# Side-chain substitutions in a minibinder against a SURP motif protein

A phenylalanine projecting from a helix marked the binding site on the target, a SURP motif domain-containing protein from Bilateria. Other hydrophobic side chains lay nearby, interspersed with charged residues and asparagines.

Target sequence, possibly a single domain of the protein: MPSIDVIQTPIEDGKLTTEEVPTTKPSIGIIYPPPEVRNIVDKTASFVARNGPEFENRIRQNEVNNPKFNFLQPTDAYHGYYQHKVEEFKQGRGTL

Starting design, a 64-residue minibinder: MSEEAERILEEALREFRRRMRNGESRASLDNVKNRALIRAIDMDDSEFFKRVLEEFEEEIKRAQ

Folding the sequences together gives this model.
Amino acid sequence: MPSIDVIQTPIEDGKLTTEEVPTTKPSIGIIYPPPEVRNIVDKTASFVARNGPEFENRIRQNEVNNPKFNFLQPTDAYHGYYQHKVEEFKQGRGTL
Amino acid sequence: MSEEAERILEEALREFRRRMRNGESRASLDNVKNRALIRAIDMDDSEFFKRVLEEFEEEIKRAQ
């Protein structure tokens, strides 16, 4: 079964289009932080996008016990939102 | 670094040292550093950001 055309034949039932597909899909399940947290997250994301990952690493390492920067840890509920904002700012689409 | 950033850093270090002299908690001392980091982020000033980390790390290590 030709995998590429099958993906694109529009209607068919055999479309596993979706599976569509998780690994390349945008973040699913992004949790929006409340405004106070969002303010520091957005500003940090803009700063990191402009200045590079060295700054992200410095904050993460030096502030590991600081709740204001918990979003830098992969286990934090707002980490996905933060990463999304970094990518938005890198592409010139973010707003503060 | 801008003149504004230098003034802010100097004021932050002065406040940090004052809190050390007063025996304030590690959390209180970290709060001064955190505010300065946020200001550097707000100003998009990476040199100021680096200075905050370096200067406060030295002061915190000396306080331990």

The binder met the site with its second and third helices and the loop between them. Each mutant was made from the running best and compared with it. All structures and binding outcomes described here were computational predictions, not measurements.

## 1. Ile38Tyr, Asp44Gln and Ser46Gly

In the starting design, Ile38 of helix 2 touched target Ile40. Loop residue Asp44 formed a salt bridge with target Arg50 and a hydrogen bond with Asn51, while the binder's Ser46, in helix 3, lay against target Phe47, Asn51 and Phe55.

The predicted effect was positive, and this mutant became the running best. Tyr38 hydrogen-bonded to target Glu63 and Asn66 and rested on Phe69. Gln44 bonded to the target's Ser46 and the backbone of its Lys43 and Phe47, and the Gly46 backbone bonded to target Asn51. No single substitution could be credited.

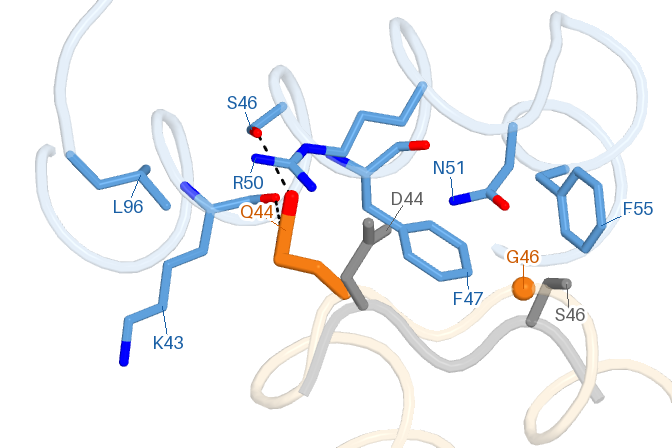
Asp44Gln and Ser46Gly, with old side chains gray, new ones orange and target residues, including Lys43, Phe47, Arg50 and Asn51, blue. Each close-up shows one of several predicted models, with close polar atoms joined by dashes; a bond that most other predictions lack is treated as absent in the text.

## 2. Ile41Leu

Ile41, in helix 2, sat against target Lys43, Phe47 and Ile59. With leucine there, predicted affinity decreased sharply. Leu41 reached only Phe47, and binder Tyr38 lost its hold on target Glu63. Because the two residues are isomers, the result suggested that shape mattered, perhaps isoleucine's branch close to the backbone.

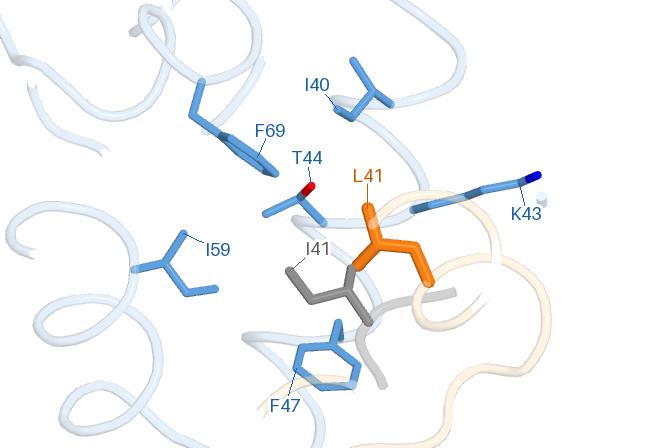
Ile41Leu among target Ile40, Lys43, Thr44, Phe47, Ile59 and Phe69.

## 3. Asn34Ser

Asn34, also in helix 2, hydrogen-bonded to target Asn62. Shortening it to serine had a strongly positive predicted effect, and the substitution was carried forward. Ser34 bonded to target Glu63 instead, while binder Tyr38 gave up target Glu63 and Asn66 and settled against Ile40. A small hydroxyl probably suited the carboxylate and left the tyrosine free for a more hydrophobic neighbor.

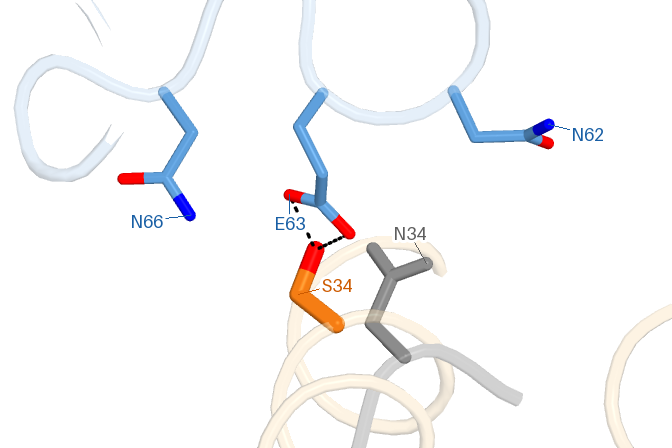
Asn34Ser beside target Asn62, Glu63 and Asn66.

## 4. Lys33Arg, Lys50Arg and Leu53Phe

Lys33 of helix 2 hydrogen-bonded to target Asn62. In helix 3, Lys50 leaned on target Phe55 and Leu53 on target Arg58.

Predicted affinity decreased. Arg33 bonded to the backbone of target Asn62, and Phe53 lay across target Arg58 and Asn62, but Arg50 found no lasting partner. Losing the Phe55 contact may have contributed, although the substitutions could not be separated here.

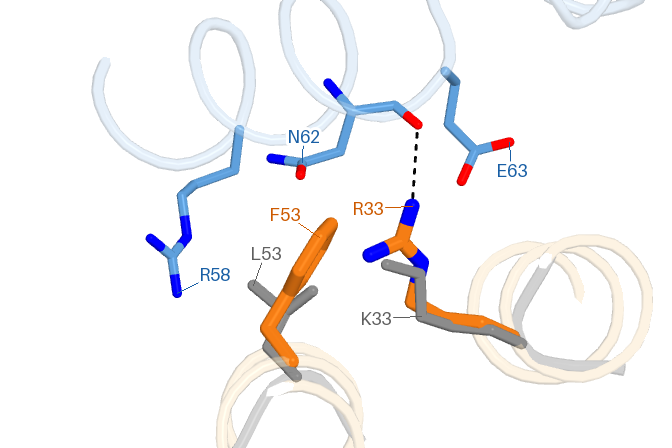
Leu53Phe and Lys33Arg near target Arg58, Asn62 and Glu63.

## 5. Gln44Leu

From the loop, Gln44 hydrogen-bonded to the target's Ser46 and the backbone of its Lys43 and Phe47. Leucine left predicted affinity about the same and was not retained. It lay against target Ser46, Phe47 and Arg50, and its backbone bonded to Asn51. These contacts plausibly compensated for the lost amide.

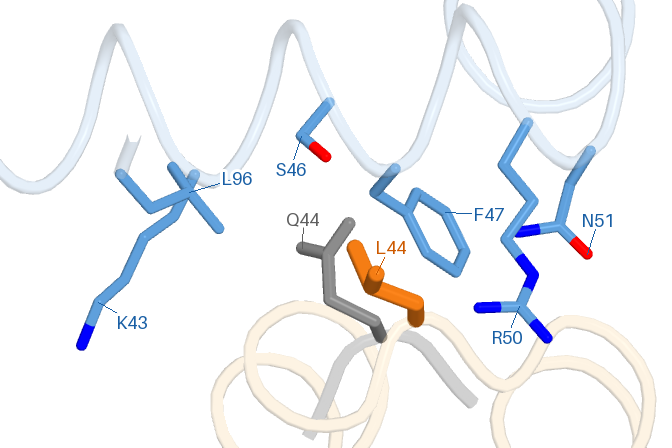
Gln44Leu with target Lys43, Ser46, Phe47, Arg50, Asn51 and Leu96.

## 6. Asp30Glu, Lys33Arg and Leu53Phe

Asp30, in helix 2, had no persistent contact with the target. Lys33 bonded to target Asn62, and Leu53 touched target Arg58.

Together the substitutions had a strongly negative predicted effect. Glu30 remained unengaged, Arg33 and Phe53 repeated their contacts from mutant 4, and binder Gln44 stopped packing against target Ser46. The recurrence cast suspicion on the shared pair, but the contacts did not explain so large a loss.

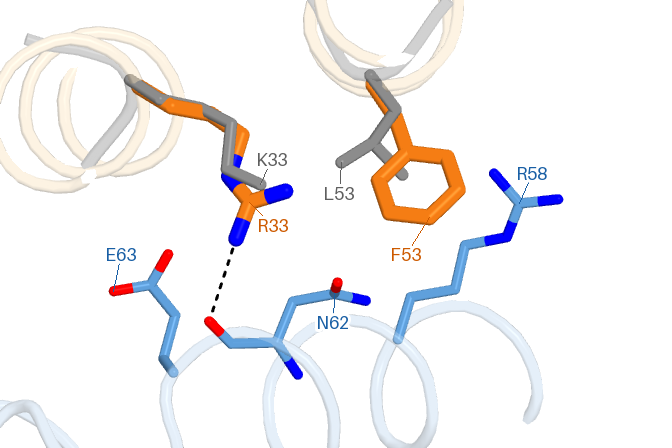
Leu53Phe and Lys33Arg facing target Arg58, Asn62 and Glu63.

## 7. Ile41Asn, Gly46Ile and Lys50Trp

Ile41 nestled among target Lys43, Thr44, Phe47, Ile59 and Phe69. Gly46 only grazed target Phe47, Asn51 and Phe55, and Lys50 rested on that last ring.

A large decrease in predicted affinity followed, and the binder could not be placed reliably on the target. A polar amide in a hydrophobic cluster, added bulk on helix 3, or both could have been responsible.

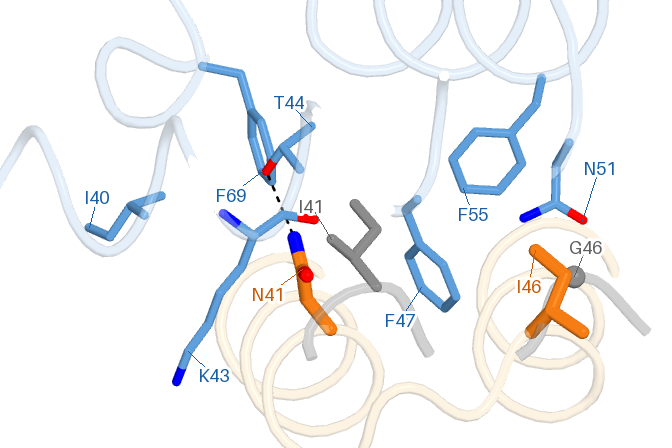
Ile41Asn and Gly46Ile with target residues including Lys43, Phe47, Phe55 and Phe69.

## 8. Ala40Trp

The binder's Ala40, in helix 2, made glancing contact with target Phe47. The predicted effect of tryptophan was strongly negative. No dependable binding arrangement emerged, possibly because the space beside Phe47 could accommodate a methyl group but not an indole ring.

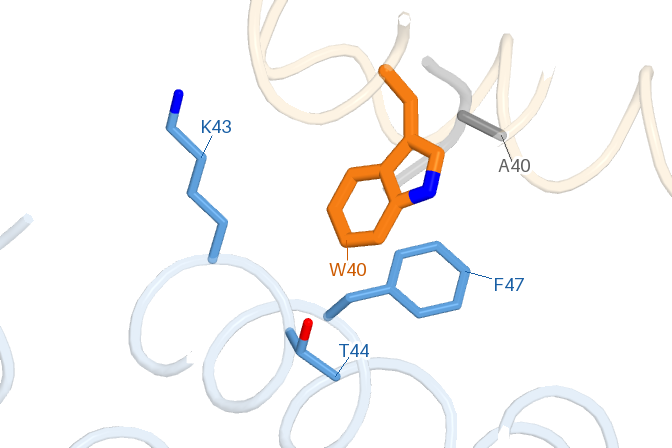
Ala40Trp near target Lys43, Thr44 and Phe47.

## 9. Gln44Phe

Besides making its hydrogen bonds, Gln44 lay against target Ser46 and Phe47. Replacing it with phenylalanine decreased predicted affinity. The ring touched both residues along with target Arg50 and Leu96, but the hydrogen bonds were gone. Unlike leucine, it gained no backbone bond to target Asn51, which may explain the difference.

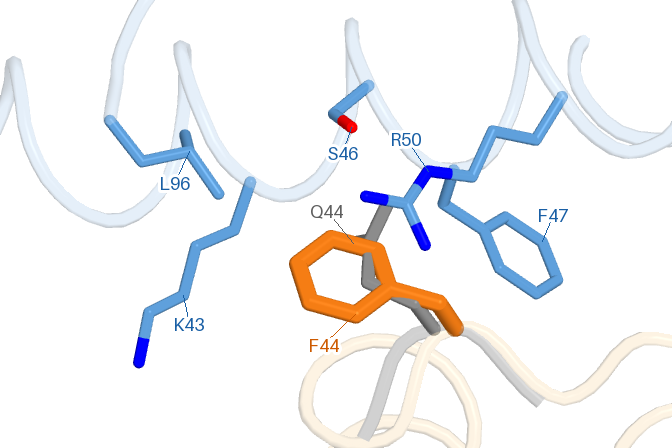
Gln44Phe among target Lys43, Ser46, Phe47, Arg50 and Leu96.

## 10. Ile41Ala

This substitution trimmed the side chain that touched target Lys43, Thr44, Phe47, Ile59 and Phe69. Predicted affinity decreased greatly, and the binder's position became uncertain. A methyl group was presumably too small to fill the space, consistent with isoleucine acting as an anchor.

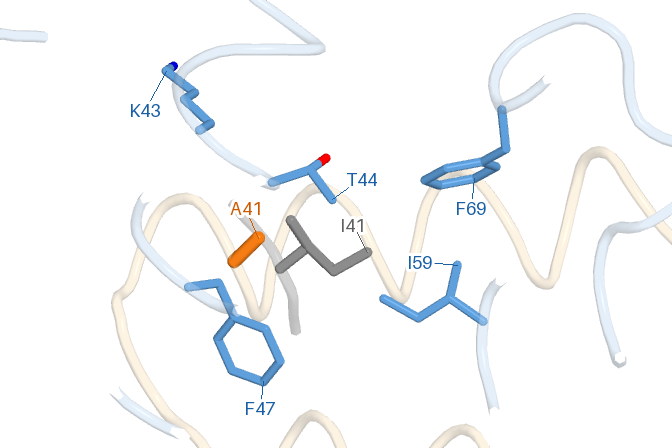
Ile41Ala with target Lys43, Thr44, Phe47, Ile59 and Phe69.

## 11. Phe49Val

Phe49, in helix 3, contacted target Phe47, Phe55, Arg58 and Ile59. Valine increased predicted affinity, making this mutant the running best.

Val49 kept only Phe47, and the binder shifted on the target. Lys33 gained a salt bridge with target Glu63, binder Leu37 came against the same glutamate, and Ile41 left target Phe47 and Ile59. The large ring had perhaps prevented a better overall fit, so a side chain's own contacts were an incomplete guide to its value.

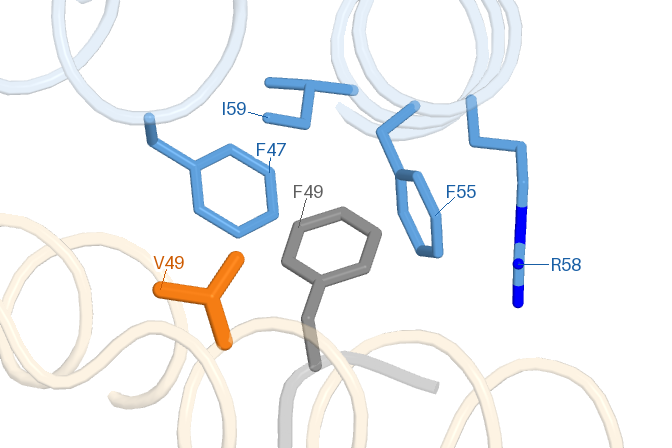
Phe49Val beside target Phe47, Phe55, Arg58 and Ile59.

## 12. Gln44Arg

In the shifted complex, Gln44 rested against target Lys43 and Leu96. The predicted effect of arginine was neutral, so glutamine stayed. Arg44 touched the same residues, suggesting that its aliphatic stem served equally well and that its charge mattered little.

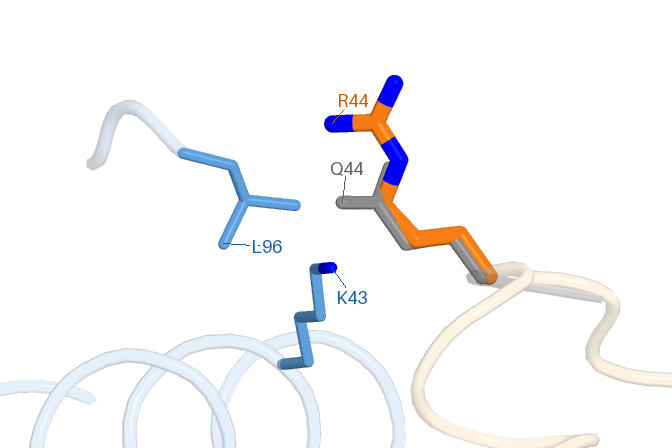
Gln44Arg next to target Lys43 and Leu96.

## 13. Lys50Arg

Lys50 now ran along target Phe47, Asn51 and Phe55 and hydrogen-bonded to Asn51. Arginine preserved the charge, yet predicted affinity decreased steeply. Arg50 retained only Phe55, and elsewhere Tyr38 lost target Phe69 and binder Glu57 lost its bond to target Asn62. The broad guanidinium group probably fitted poorly where the slender lysine had lain.

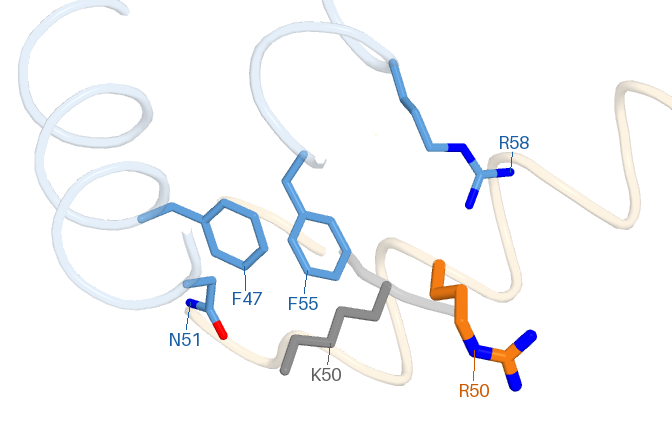
Lys50Arg with target Phe47, Asn51, Phe55 and Arg58.

## 14. Ser34Ala

Ser34 hydrogen-bonded to target Glu63. Removing its hydroxyl had a large negative predicted effect. Ala34 merely brushed target Glu63 and Asn66, while Tyr38 parted from target Phe69 and Lys50 from target Phe47. Serine's advantage over asparagine therefore seemed to require a well-placed hydrogen bond as well as small size.

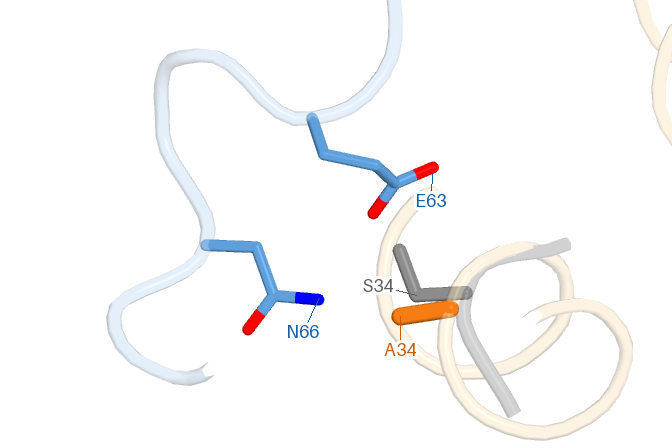
Ser34Ala opposite target Glu63 and Asn66.

## 15. Glu57Ala

Glu57, in helix 3, formed a salt bridge with target Arg58 and a hydrogen bond with Asn62. Predicted affinity decreased markedly with alanine, which made no sustained contact. The rest of the interface changed little, pointing to the missing carboxylate as the likely cause.

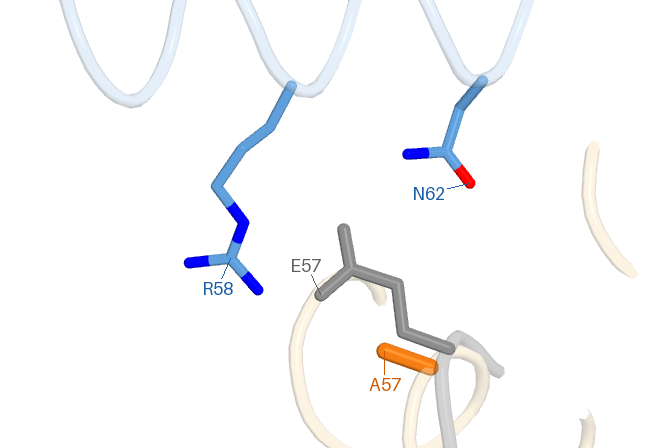
Glu57Ala near target Arg58 and Asn62.

## 16. Glu54Gln

The binder's Glu54, a helical turn away, only skimmed target Arg58. Glutamine produced no appreciable change in predicted affinity and was not adopted. Its contact was equally marginal, suggesting that a charge near Arg58 added little without a direct pairing.

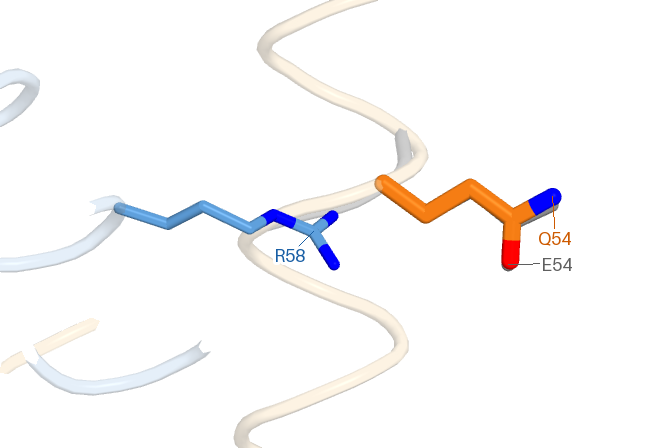
Glu54Gln beside target Arg58.

## 17. Ile41Val, Lys50Asn and Glu57Lys

Ile41 touched target Ile40, Lys43, Thr44 and Phe69. Lys50 engaged target Phe47, Asn51 and Phe55, and Glu57 paired with target Arg58 and Asn62.

The combined predicted effect was strongly negative. Val41 kept only target Lys43 and Thr44, Asn50 touched target Phe55 and bonded to Arg58, and Lys57 scarcely reached target Asn62. Reduced packing and a positive charge near Arg58 were both plausible causes, in unknown proportions.

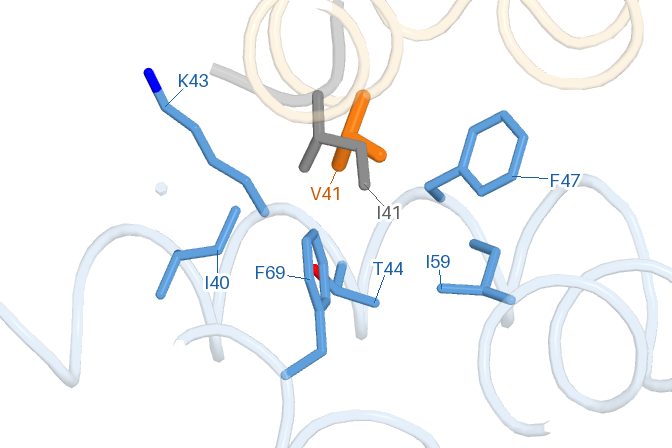
Ile41Val among target Ile40, Lys43, Thr44, Phe47, Ile59 and Phe69.

## 18. Lys33Ser

Lys33 made a salt bridge with target Glu63 and bonded to the backbone of Asn62. With serine, predicted affinity was essentially unchanged, and the running best stood. Ser33 had no regular partner, though Leu37 gained contact with target Phe69. Either that packing compensated, or the lysine's interactions had been worth little in competition with water.

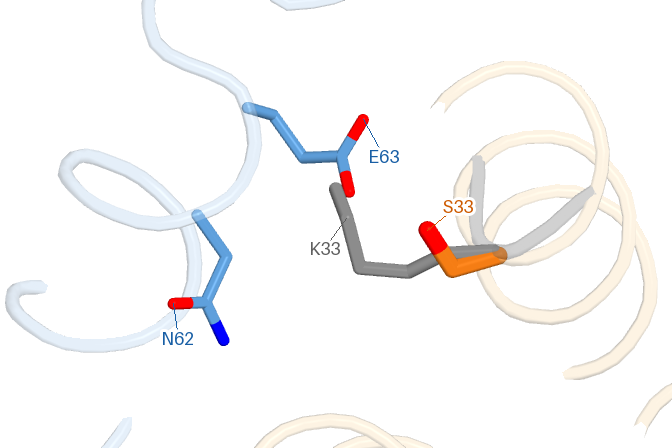
Lys33Ser facing target Asn62 and Glu63.

## 19. Tyr38Phe

Tyr38 lay against target Ile40, Lys68 and Phe69. Deleting its hydroxyl caused a large decrease in predicted affinity. Phe38 kept only Ile40, and binder Asp42 lost its hydrogen bonds to target Asn39 and Lys43. The hydroxyl had shown no hydrogen bond to the target in the running best, so its role was unclear, though it may have helped position the ring.

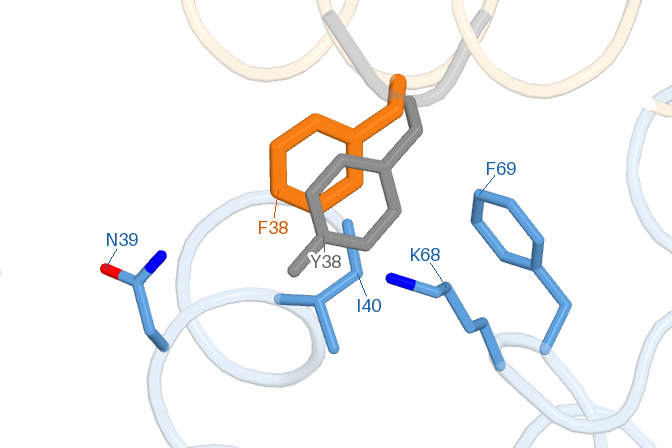
Tyr38Phe with target Asn39, Ile40, Lys68 and Phe69.

## The final design and the target's preferences

Mutant 11 was the best overall, carrying Asn34Ser, Ile38Tyr, Asp44Gln, Ser46Gly and Phe49Val. Its predicted affinity was far higher than that of the starting design, and its interface was modelled with confidence.

Final sequence: MSEEAERILEEALREFRRRMRNGESRASLDNVKSRALYRAIDMQDGEFVKRVLEEFEEEIKRAQ

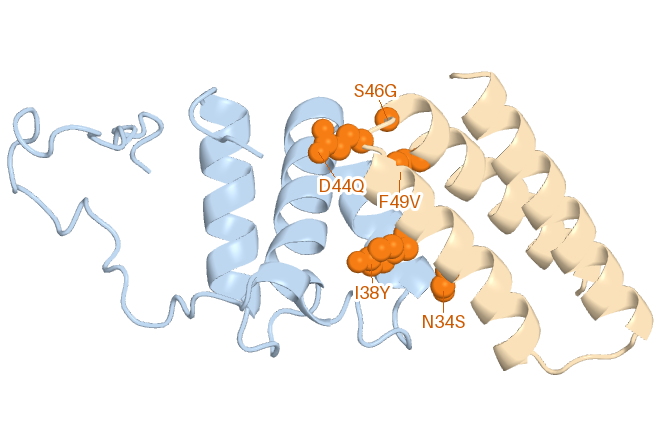
The final complex, with the target pale blue, the binder pale orange and side chains that differ from the start as orange spheres.

On helix 2, the predictions favored isoleucine at position 41 against target Ile40, Lys43, Thr44 and Phe69, tyrosine at 38 beside target Ile40, Lys68 and Phe69, and a small hydroxyl at 34 for target Glu63. On helix 3, they favored compact valine over phenylalanine at 49 against target Phe47, lysine at 50 along target Phe47, Asn51 and Phe55, and a carboxylate at 57 for target Arg58 and Asn62.

Other binder positions were more permissive: 33 accepted serine, 54 accepted glutamine, and 44 accepted leucine or arginine, though phenylalanine was unfavorable. The predictions argued against tryptophan at 40, shrinking the side chain at 41, and removing the polar groups at 34 and 57. They also disfavored the seemingly conservative Ile41Leu, Lys50Arg and Tyr38Phe, suggesting that at these positions the target called for a particular side chain and not merely its chemical class.